Side-chain swaps in an antibody against Dim1

The target was the mitosis protein Dim1 from Hamiltosporidium: MENSILELKNSSEINQKIKNENKKLVVINFGHTDTFLYQHYNEIFKDLKFKLSLFIDFYNCQIPNVRELIQNLDLYDDVNIMCFYRQKHIKIDFSTGNNTKINFYIKSKEELIDIFTLMFKEAVKGKNIVLIPTDHTYNKFSEIN

The starting antibody Fv, with each chain numbered sequentially, was: VH: QVQLQESGPGLVAPSQSLSITCTVSGFSLTSYDVNWVRQPPGKGLEWLGMIDEDGSTGYNSALKSRLSISKDNSKSQVFLKMNSLHTDDTARYYCAREGMNSFDYWGQGTTLTVSS VL: DIVLTQSPASLSASVGETVTITCRASGNIKLRVAWYQQKQGKSPQLLVYYEDILADGVPSRFSGSGSGTQYSLKINSLQPEDFGSYYCQHLSDYTSTFGGGTKLEIK

This is the structural model for those sequences.
């Protein structure tokens, strides 16, 4: 089996994947093929897709192919990793002021597993925004619960 | 269907070396990590070590000097070697596939008895 | 190295009761806790992973909880098939450890 991440070619394909998935988190890497960060996350997704396959589907998308989505999804960064669950955009809060997506460099596969697992856990509970702890603030989830 | 099967010598004398093979099916060793766990009779689970999809390894620090884990992706086999055996190494030895921060599939285990 | 202290070491309870098993870590383990059931003569079976996600096919009377260094497995409305041994586990990159186990016996 070839190890690749399916590229969604237009907004119709994106909507179909989001609409037709009722049990898993849908994670889409929006970017441009020629950037370091796009390729970095593409390589990590290849590793993660098997480990997380019961709960998460990973996709890529080239932003030039979905210009009509740029404004609504705020696709203006070098990295735009966005999560969807049961047709809802699930926001990711890193306590940095931007709550919509992963838009910065994360080196560690283990950290990304933690982030996407927490996104799935909270989305299943019905939350639309998920607070992601930092190394120093990991206990914030226990205080909230 | 995911399966793991351990095979080993059963009975080994002290000071000799152990070699156990884990044969897997239903998944690729290039996609999943495999872990080794042992359980002495009547006692709890003890993690021994692991090998990841790229061949990198980790070991229980207390046993690290005696352990070696390797694999052959084309044969779907993972190998555990342990040197300088003691009677305290008598246990049931398991291999397990690593899922999401957990071991989601386990073999049935194979018993090693270290006795003179 | 992380050390997991599991308590109690043994526990007796009646069918229908609710029991809680605890697992305390020597450092923050960031929800990376799994729980296993082991019936006598059998391999361990995954119940819960990543703190509170139930493995496929596990009855909803099992639940995990916790954060930081303190984690618990709760079994509501105990059934005859639930007795056996229970283990907590921490799993991180290239390392893992198990708690000492809890033997659950039915009165």
């Amino acid at each position: 089996m070839e190890n690749s991440i399916l590229e969604l070619k237009n907004s119709s394909e994106i909507n179909q994947k989001i609409k037709n998935e009722n049990k898993k988190l849908v994670v889409i890497n929006f970017g441009h093929t020629d950037t370091f960060l796009y390729q970095h996350y593409n390589e990590i997704f290849k590793d993660l897709k098997f480990k997380l396959s019961l709960f998460i589907d990973f996709y890529n998308c080239q932003i030039p192919n979905v210009r009509e989505l740029i404004q609504n999804l705020d696709l203006y960064d070098d990295v735009n990793i966005m999560c969807f669950y049961r047709q809802k955009h699930i926001k990711i809060d890193f306590s940095t002021g931007n709550n919509t997506k992963i838009n910065f460099y994360i080196k560690s596969k283990e950290e990304l597993i933690d982030i996407f697992t927490l996104m799935f856990k909270e989305a299943v509970k019905g939350k639309n925004i998920v607070l992601i702890p930092t190394d120093h603030t990991y206990n914030k989830f226990s205080e909230i619960n | 269907q995911v399966q793991l099967q351990e095979s080993g010598p059963g009975l080994v004398a002290p000071s000799q070396s152990l070699s156990i093979t884990c044969t897997v099916s239903g998944f690729s060793l290039t996609s999943y990590d495999v872990n080794w766990v042992r359980q002495p009779p009547g006692k709890g689970l003890e993690w021994l070590g692991m090998i990841d999809e790229d061949g990198s390894t980790g070991y229980n620090s207390a046993l690290k000097s005696r352990l070696s884990i390797s694999k052959d992706n084309s044969k779907s086999q993972v190998f555990l070697k342990m040197n300088s055996l003691h009677t305290d190494d008598t246990a049931r030895y398991y291999c397990a596939r690593e899922g999401m921060n957990s071991f989601d599939y386990w073999g049935q285990g194979t018993t090693l008895t270290v006795s003179s | 190295d992380i050390v997991l202290t599991q308590s109690p070491a043994s526990l007796s309870a009646s069918v229908g009761e609710t029991v809680t098993i605890t697992c305390r870590a020597s450092g923050n383990i960031k929800l990376r806790v799994a729980w296993y059931q082991q019936k006598q003569g059998k391999s361990p079976q995954l119940l819960v992973y990543y703190e509170d996600i139930l493995a496929d096919g596990v009855p909803s009377r099992f639940s995990g909880s916790g954060s930081g260094t303190q984690y618990s497995l709760k079994i509501n409305s105990l059934q005859p098939e639930d007795f056996g041994s229970y283990y907590c586990q921490h799993l991180s990159d290239y390392t893992s450890t198990f708690g000492g186990g809890t033997k659950l016996e039915i009165k």

All structures and outcomes here were predicted by computer, and none was tested experimentally.

In the light K30R mutant, the binder's predicted hold on the target was weaker than that of the starting design, which served as the baseline. The swap kept a positive charge in CDR-L1 but spread it over arginine's flat guanidinium group. Neither design settled into a reliable position on Dim1, so there were no contacts to explain the loss. Light Lys30 stayed.

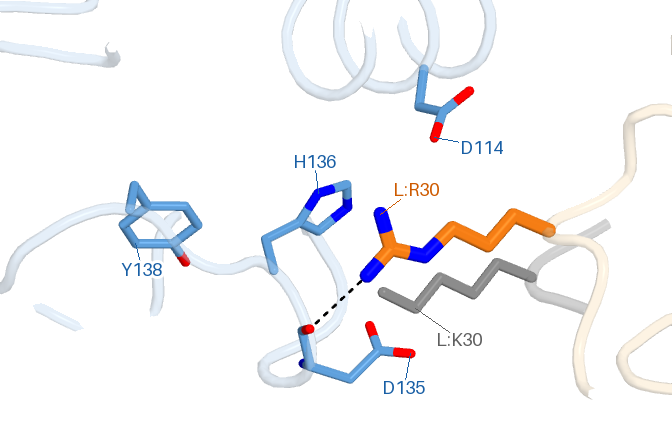
Light K30R is shown with target Asp114, Asp135, His136 and Tyr138, with the old side chain in gray, the new one in orange and the target's residues in blue. Throughout, dashed lines are the polar contacts of just the one model drawn; only those that persist from model to model count as bonds in the text.

Light R32Y looked like a downgrade in silico. It replaced a flexible, positive side chain in CDR-L1 with a neutral aromatic ring, giving up the ability to form salt bridges. The binder's placement was uncertain both before and after, and the swap was dropped.

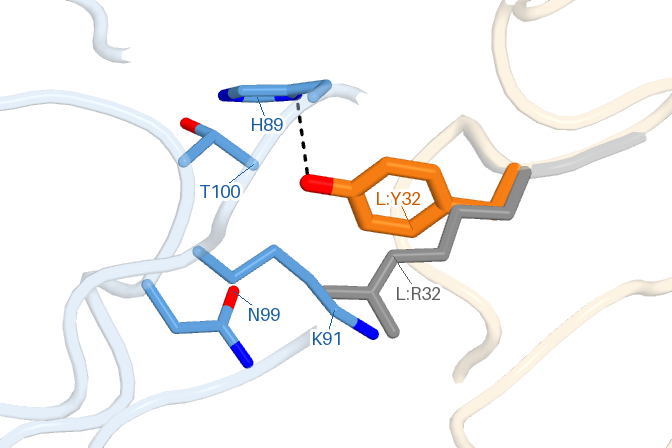
Light R32Y is shown with target His89, Lys91, Asn99 and Thr100, with the old binder laid onto the new pose.

With light L31F/Y49E, modelled binding deteriorated against the baseline. One swap enlarged a hydrophobic residue in CDR-L1, and the other turned a framework aromatic into an acid. No trustworthy interface appeared, and the loss could not be assigned to either swap. Both were discarded.

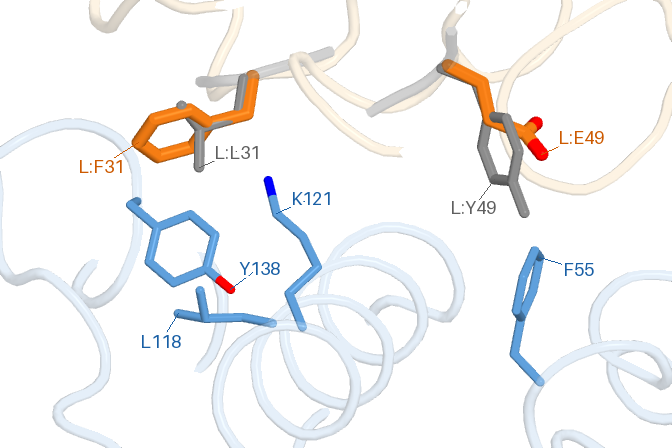
Light L31F/Y49E is shown with target Phe55, Leu118, Lys121 and Tyr138.

Predicted binding after light K30S declined. Serine removed both the reach and the charge of this CDR-L1 lysine. Keeping the charge with arginine had fared poorly too, so charge alone could not account for both results, and the docking was still too uncertain to offer another reason. The baseline stood.

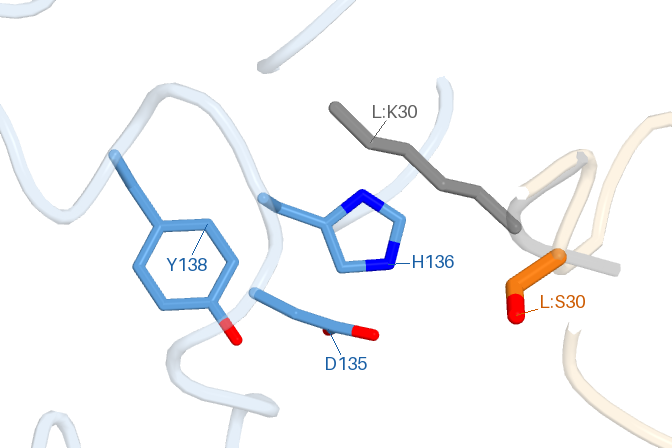
Light K30S is shown with target Asp135, His136 and Tyr138.

In the light E51D mutant, the computed grip on Dim1 was weaker. This CDR-L2 swap preserved the negative charge and shortened the side chain by one methylene group. Reach might have mattered, but neither version had a dependable pose in which to check that idea. Light Glu51 was retained.

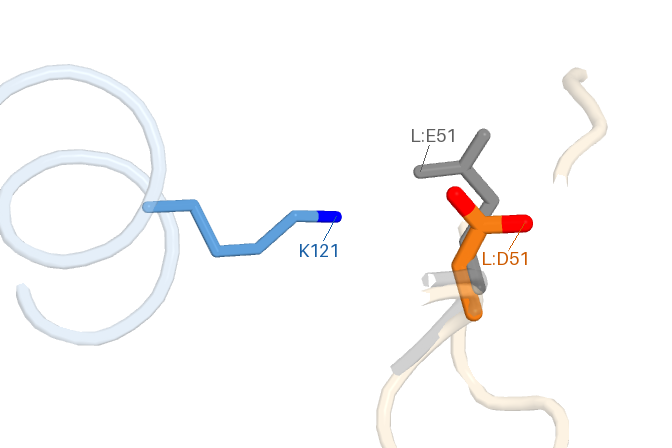
Light E51D is shown with target Lys121.

Light Y50V came out of the calculation as a step down. Valine is small and branched, so CDR-L2 lost both a broad ring for packing and a hydroxyl for hydrogen bonding. No contact could be trusted with either residue, and the tyrosine stayed.

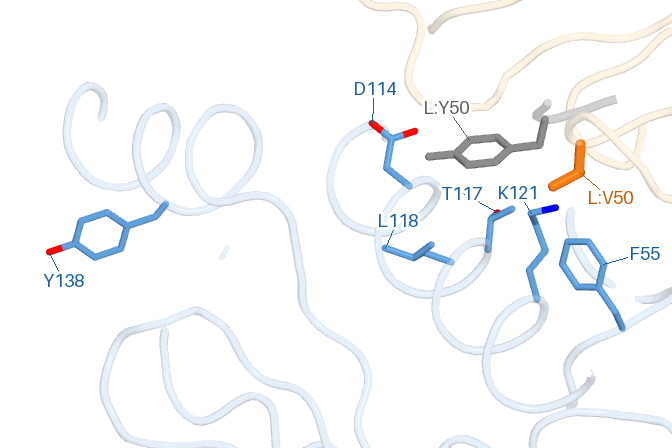
Light Y50V is shown with target Phe55, Asp114, Thr117, Leu118, Lys121 and Tyr138.

For light K30F/D93L, expected binding fell below the baseline. A base in CDR-L1 and an acid in CDR-L3 both became hydrophobic. Such side chains generally pay off when they can be buried, but the mutant found no convincing site on the target. The swaps could not be judged separately, and neither was kept.

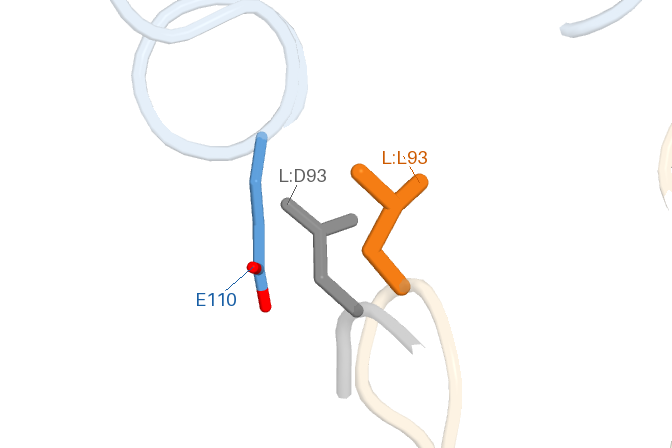
Light D93L is shown with target Glu110.

Modelled binding after heavy Y32W/light L31G deteriorated. The heavy swap put a larger ring into CDR-H1, while the light swap removed a side chain from CDR-L1 and allowed its backbone more freedom. With the complex still poorly defined, the cause remained open, and the baseline was unchanged.

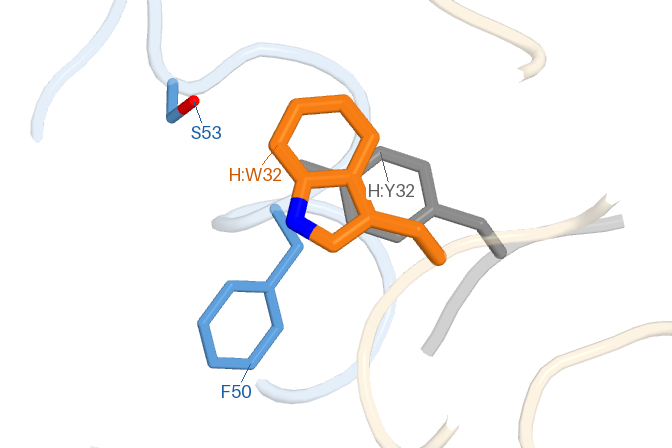
Heavy Y32W is shown with target Phe50 and Ser53.

In the heavy D33Q/light D52E mutant, the predicted hold was weaker. CDR-H1 exchanged an acid for a longer, neutral amide, and CDR-L2 kept its acid on a longer arm. There was no firm binding mode to show which change mattered, and both aspartates remained.

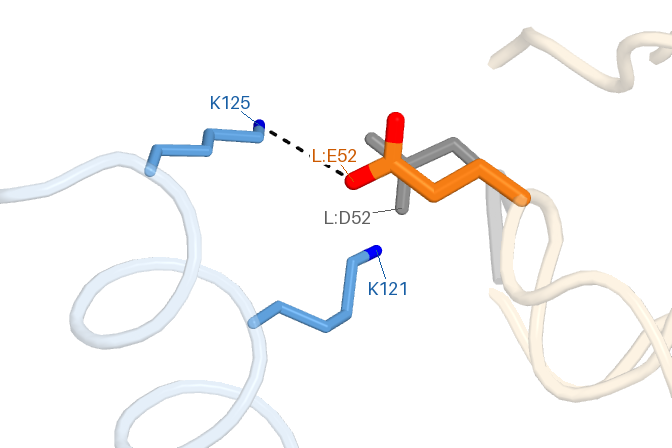
Light D52E is shown with target Lys121 and Lys125.

Heavy E53Q/light D52N appeared to be a downgrade when modelled. Each swap turned an acid into its matching amide, in CDR-H2 and CDR-L2 respectively, preserving shape while removing charge. The result hinted that at least one of these charges was useful, although no reliable contacts backed that inference. The pair was set aside.

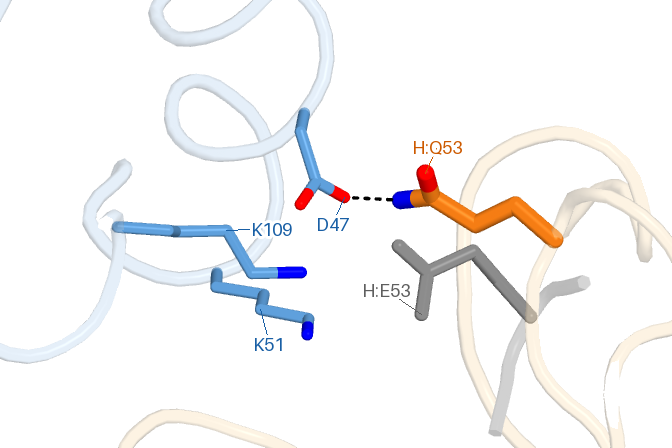
Heavy E53Q is shown with target Asp47, Lys51 and Lys109.

With heavy M100R, computed binding slipped relative to the baseline. A hydrophobic residue in CDR-H3 became longer and positively charged, which would make it costlier to bury. The binder again lacked a credible position on Dim1, leaving the result unexplained, and the starting design remained the baseline.

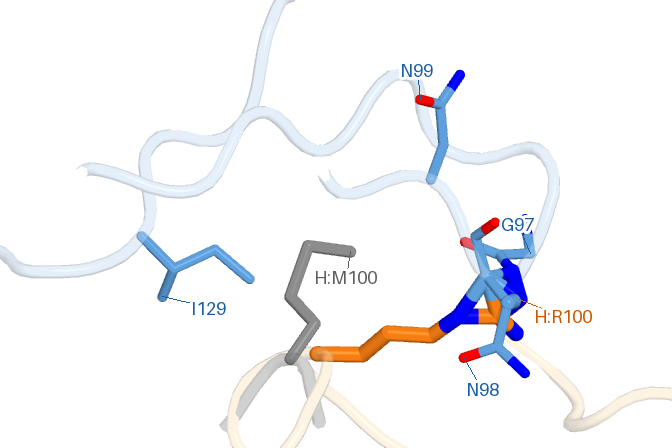
Heavy M100R is shown with target Gly97, Asn98, Asn99 and Ile129, with the old binder laid onto the new pose.

Predicted binding after heavy S31N improved. Where the serine design had no settled pose, this mutant docked with confidence, and heavy Asn31 in CDR-H1 rested against Phe50 on a target helix. Asparagine is a little larger than serine, and its flat amide can lie against an aromatic ring while remaining comfortable near water. That added packing may have helped to anchor the binder. The mutant became the baseline.

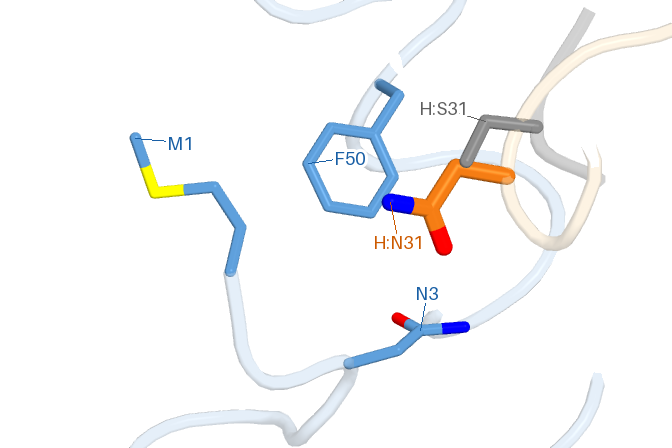
Heavy S31N is shown with target Met1, Asn3 and Phe50.

In the light Y50F/S92V mutant, the modelled hold on the target was far weaker. In the baseline, light Tyr50 in CDR-L2 hydrogen-bonded to target Asp114, packed against Asp114 and Thr117, and used its backbone to hydrogen-bond to target Lys121. Light Ser92 in CDR-L3 only grazed target Glu110. After the swaps, the binder no longer had a dependable pose.

Phenylalanine lacks the hydroxyl that tyrosine can offer an aspartate, as did the valine tried earlier, so that loss was a plausible cause. The simultaneous change at light position 92 could also have contributed. Neither swap was carried forward.

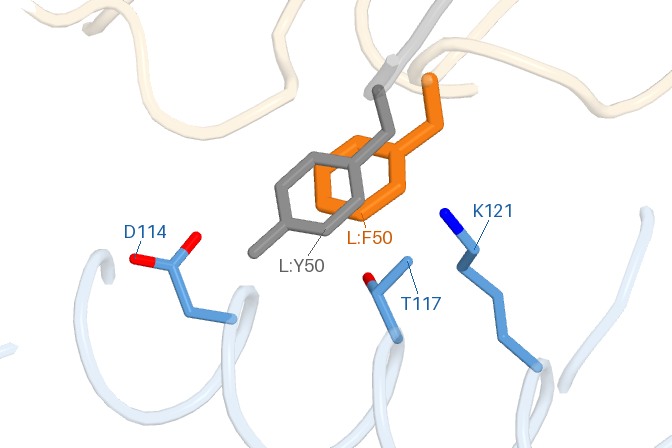
Light Y50F is shown with target Asp114, Thr117 and Lys121.

Light S92D, checked in silico, looked like a downgrade. The serine's light touch on target Glu110 gave way to an uncertain placement of the whole binder. An acid beside that glutamate could have been repelled, though this would not apply to valine in the preceding mutant. A reading that fitted both was that the spot suited a small, neutral, polar residue. Light Ser92 stayed.

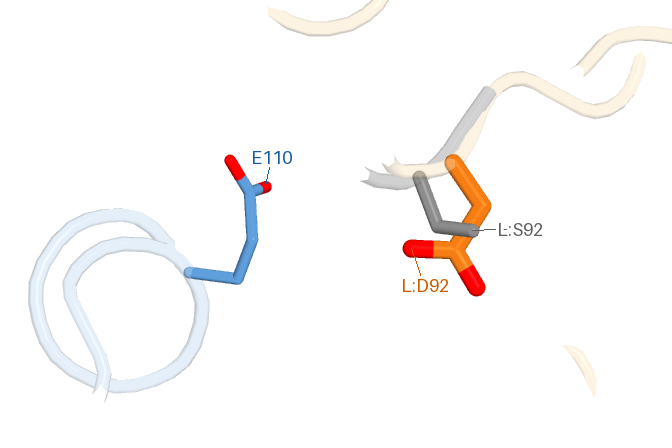
Light S92D is shown with target Glu110.

With light D93E, predicted binding improved over the baseline. Light Asp93 in CDR-L3 had packed against target Glu110 and hydrogen-bonded to it through its own backbone, but had also held a negative charge close to it. Glutamate kept the packing and the hydrogen bond without that close approach of like charges. Elsewhere, light Tyr50 gained packing against target Lys121.

The longer side chain probably let the carboxylate move clear. Leucine had removed the charge altogether without a gain, but it had come with another swap and before the pose settled. Light D93E joined heavy S31N in the baseline.

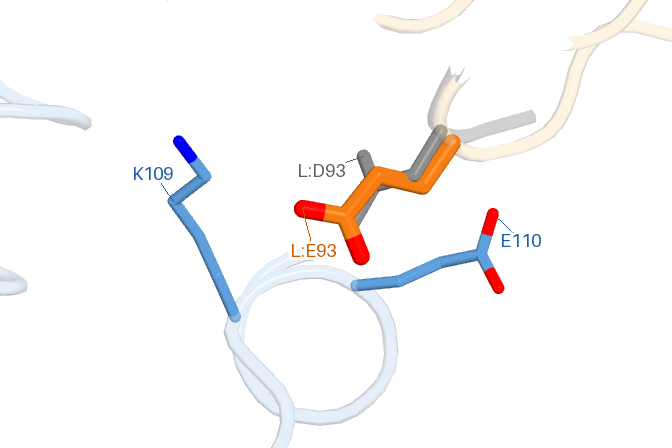
Light D93E is shown with target Lys109 and Glu110.

Computed binding after heavy G99D/M100S improved greatly. In CDR-H3, heavy Gly99 had made no lasting contact, while heavy Met100 had packed against target Leu52, Phe55 and Thr117. The new Asp99 hydrogen-bonded to both the side chain and the backbone of target Ser53, and packed against Ser53 and Leu54. The new Ser100 made a backbone-to-backbone hydrogen bond with target Lys51, hydrogen-bonded to the backbone of Leu54, and packed against Leu54 and Phe55.

The pose shifted as well. Heavy Asp104 and light Tyr49 came to lie against target Leu54, and light Tyr50 against target Leu52. Heavy Tyr32 lost its hydrogen bond to the backbone of target Phe50, and heavy Asp33 lost its salt bridge to target Lys51, but heavy Asp54 escaped an unfavorable approach to target Asp47.

Loops often expose backbone groups that short polar side chains can satisfy. A small residue at heavy position 100 may also have let the binder nestle against this target loop, which would fit the earlier result with bulky arginine. Neither swap was tested alone, so the credit belonged to the pair, and both entered the baseline.

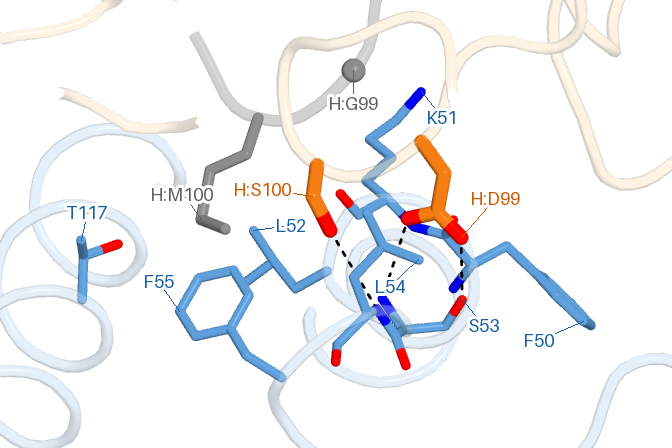
Heavy G99D/M100S is shown with target Phe50, Lys51, Leu52, Ser53, Leu54, Phe55 and Thr117.

In the light L31F mutant, the predicted hold on Dim1 was essentially unchanged. Leucine at this CDR-L1 position only brushed target Lys121, and phenylalanine did the same, so the larger ring apparently found no additional surface to cover. The baseline kept its leucine.

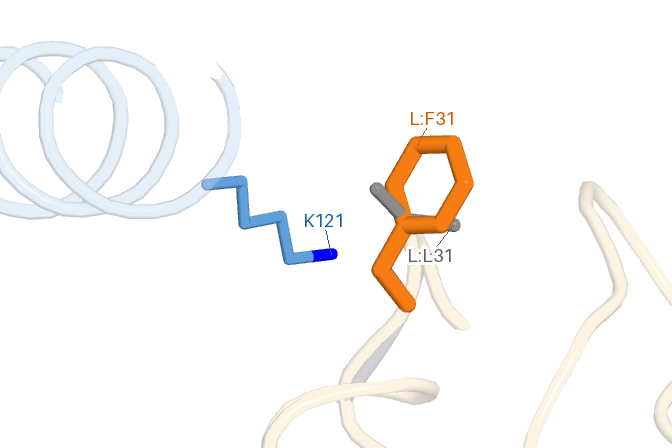
Light L31F is shown with target Lys121.

The best design overall carried heavy S31N/G99D/M100S and light D93E. It had a confidently modelled interface and was predicted to bind far better than the start.

Its sequence was: VH: QVQLQESGPGLVAPSQSLSITCTVSGFSLTNYDVNWVRQPPGKGLEWLGMIDEDGSTGYNSALKSRLSISKDNSKSQVFLKMNSLHTDDTARYYCAREDSNSFDYWGQGTTLTVSS VL: DIVLTQSPASLSASVGETVTITCRASGNIKLRVAWYQQKQGKSPQLLVYYEDILADGVPSRFSGSGSGTQYSLKINSLQPEDFGSYYCQHLSEYTSTFGGGTKLEIK

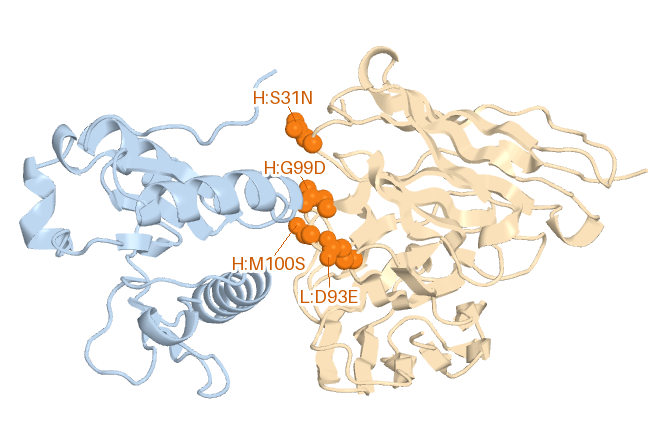
The whole final complex is shown with the target in pale blue, the binder in pale orange and the side chains that differ from the start as orange spheres.

Taken together, the predictions favored a binder that met the target's stretch from Phe50 to Phe55 with both hydrogen bonds and packing. Short polar residues at heavy positions 99 and 100 supplied the hydrogen bonds, while heavy Asn31 and Tyr32 covered target Phe50. Aromatic and hydrophobic side chains suited the neighboring surface: light Tyr49 lay on target Leu54 and Phe55, light Tyr50 on Leu52, Phe55 and Thr117, and light Ile53 on Phe55, Phe120 and Lys121. The earlier hydrogen bond from light Tyr50 to target Asp114 was absent from the final interface, so the case for its hydroxyl was less secure than the case for its ring.

Around this core, the predictions favored complementary charges. Light Arg32 formed salt bridges with target Glu110 and Asp114. Among the binder's acids, light Glu51 and Asp52 paired with target Lys121, light Asp56 with target Lys23, and heavy Glu53 with target Lys51, although Glu53 also remained close to the like charge of target Asp47. Glutamate was preferred to aspartate at light position 93, even though it was not among the main contacts after the pose shifted.

The predictions argued against crowding acids near target Glu110, placing a long positive side chain at heavy position 100, and giving up the light-chain tyrosines or the salt-bridging residues. Extra bulk at light position 31 offered nothing. Many of these warnings came from paired swaps or from designs without a settled pose, so they were weaker guides than the swaps whose contacts could be compared before and after.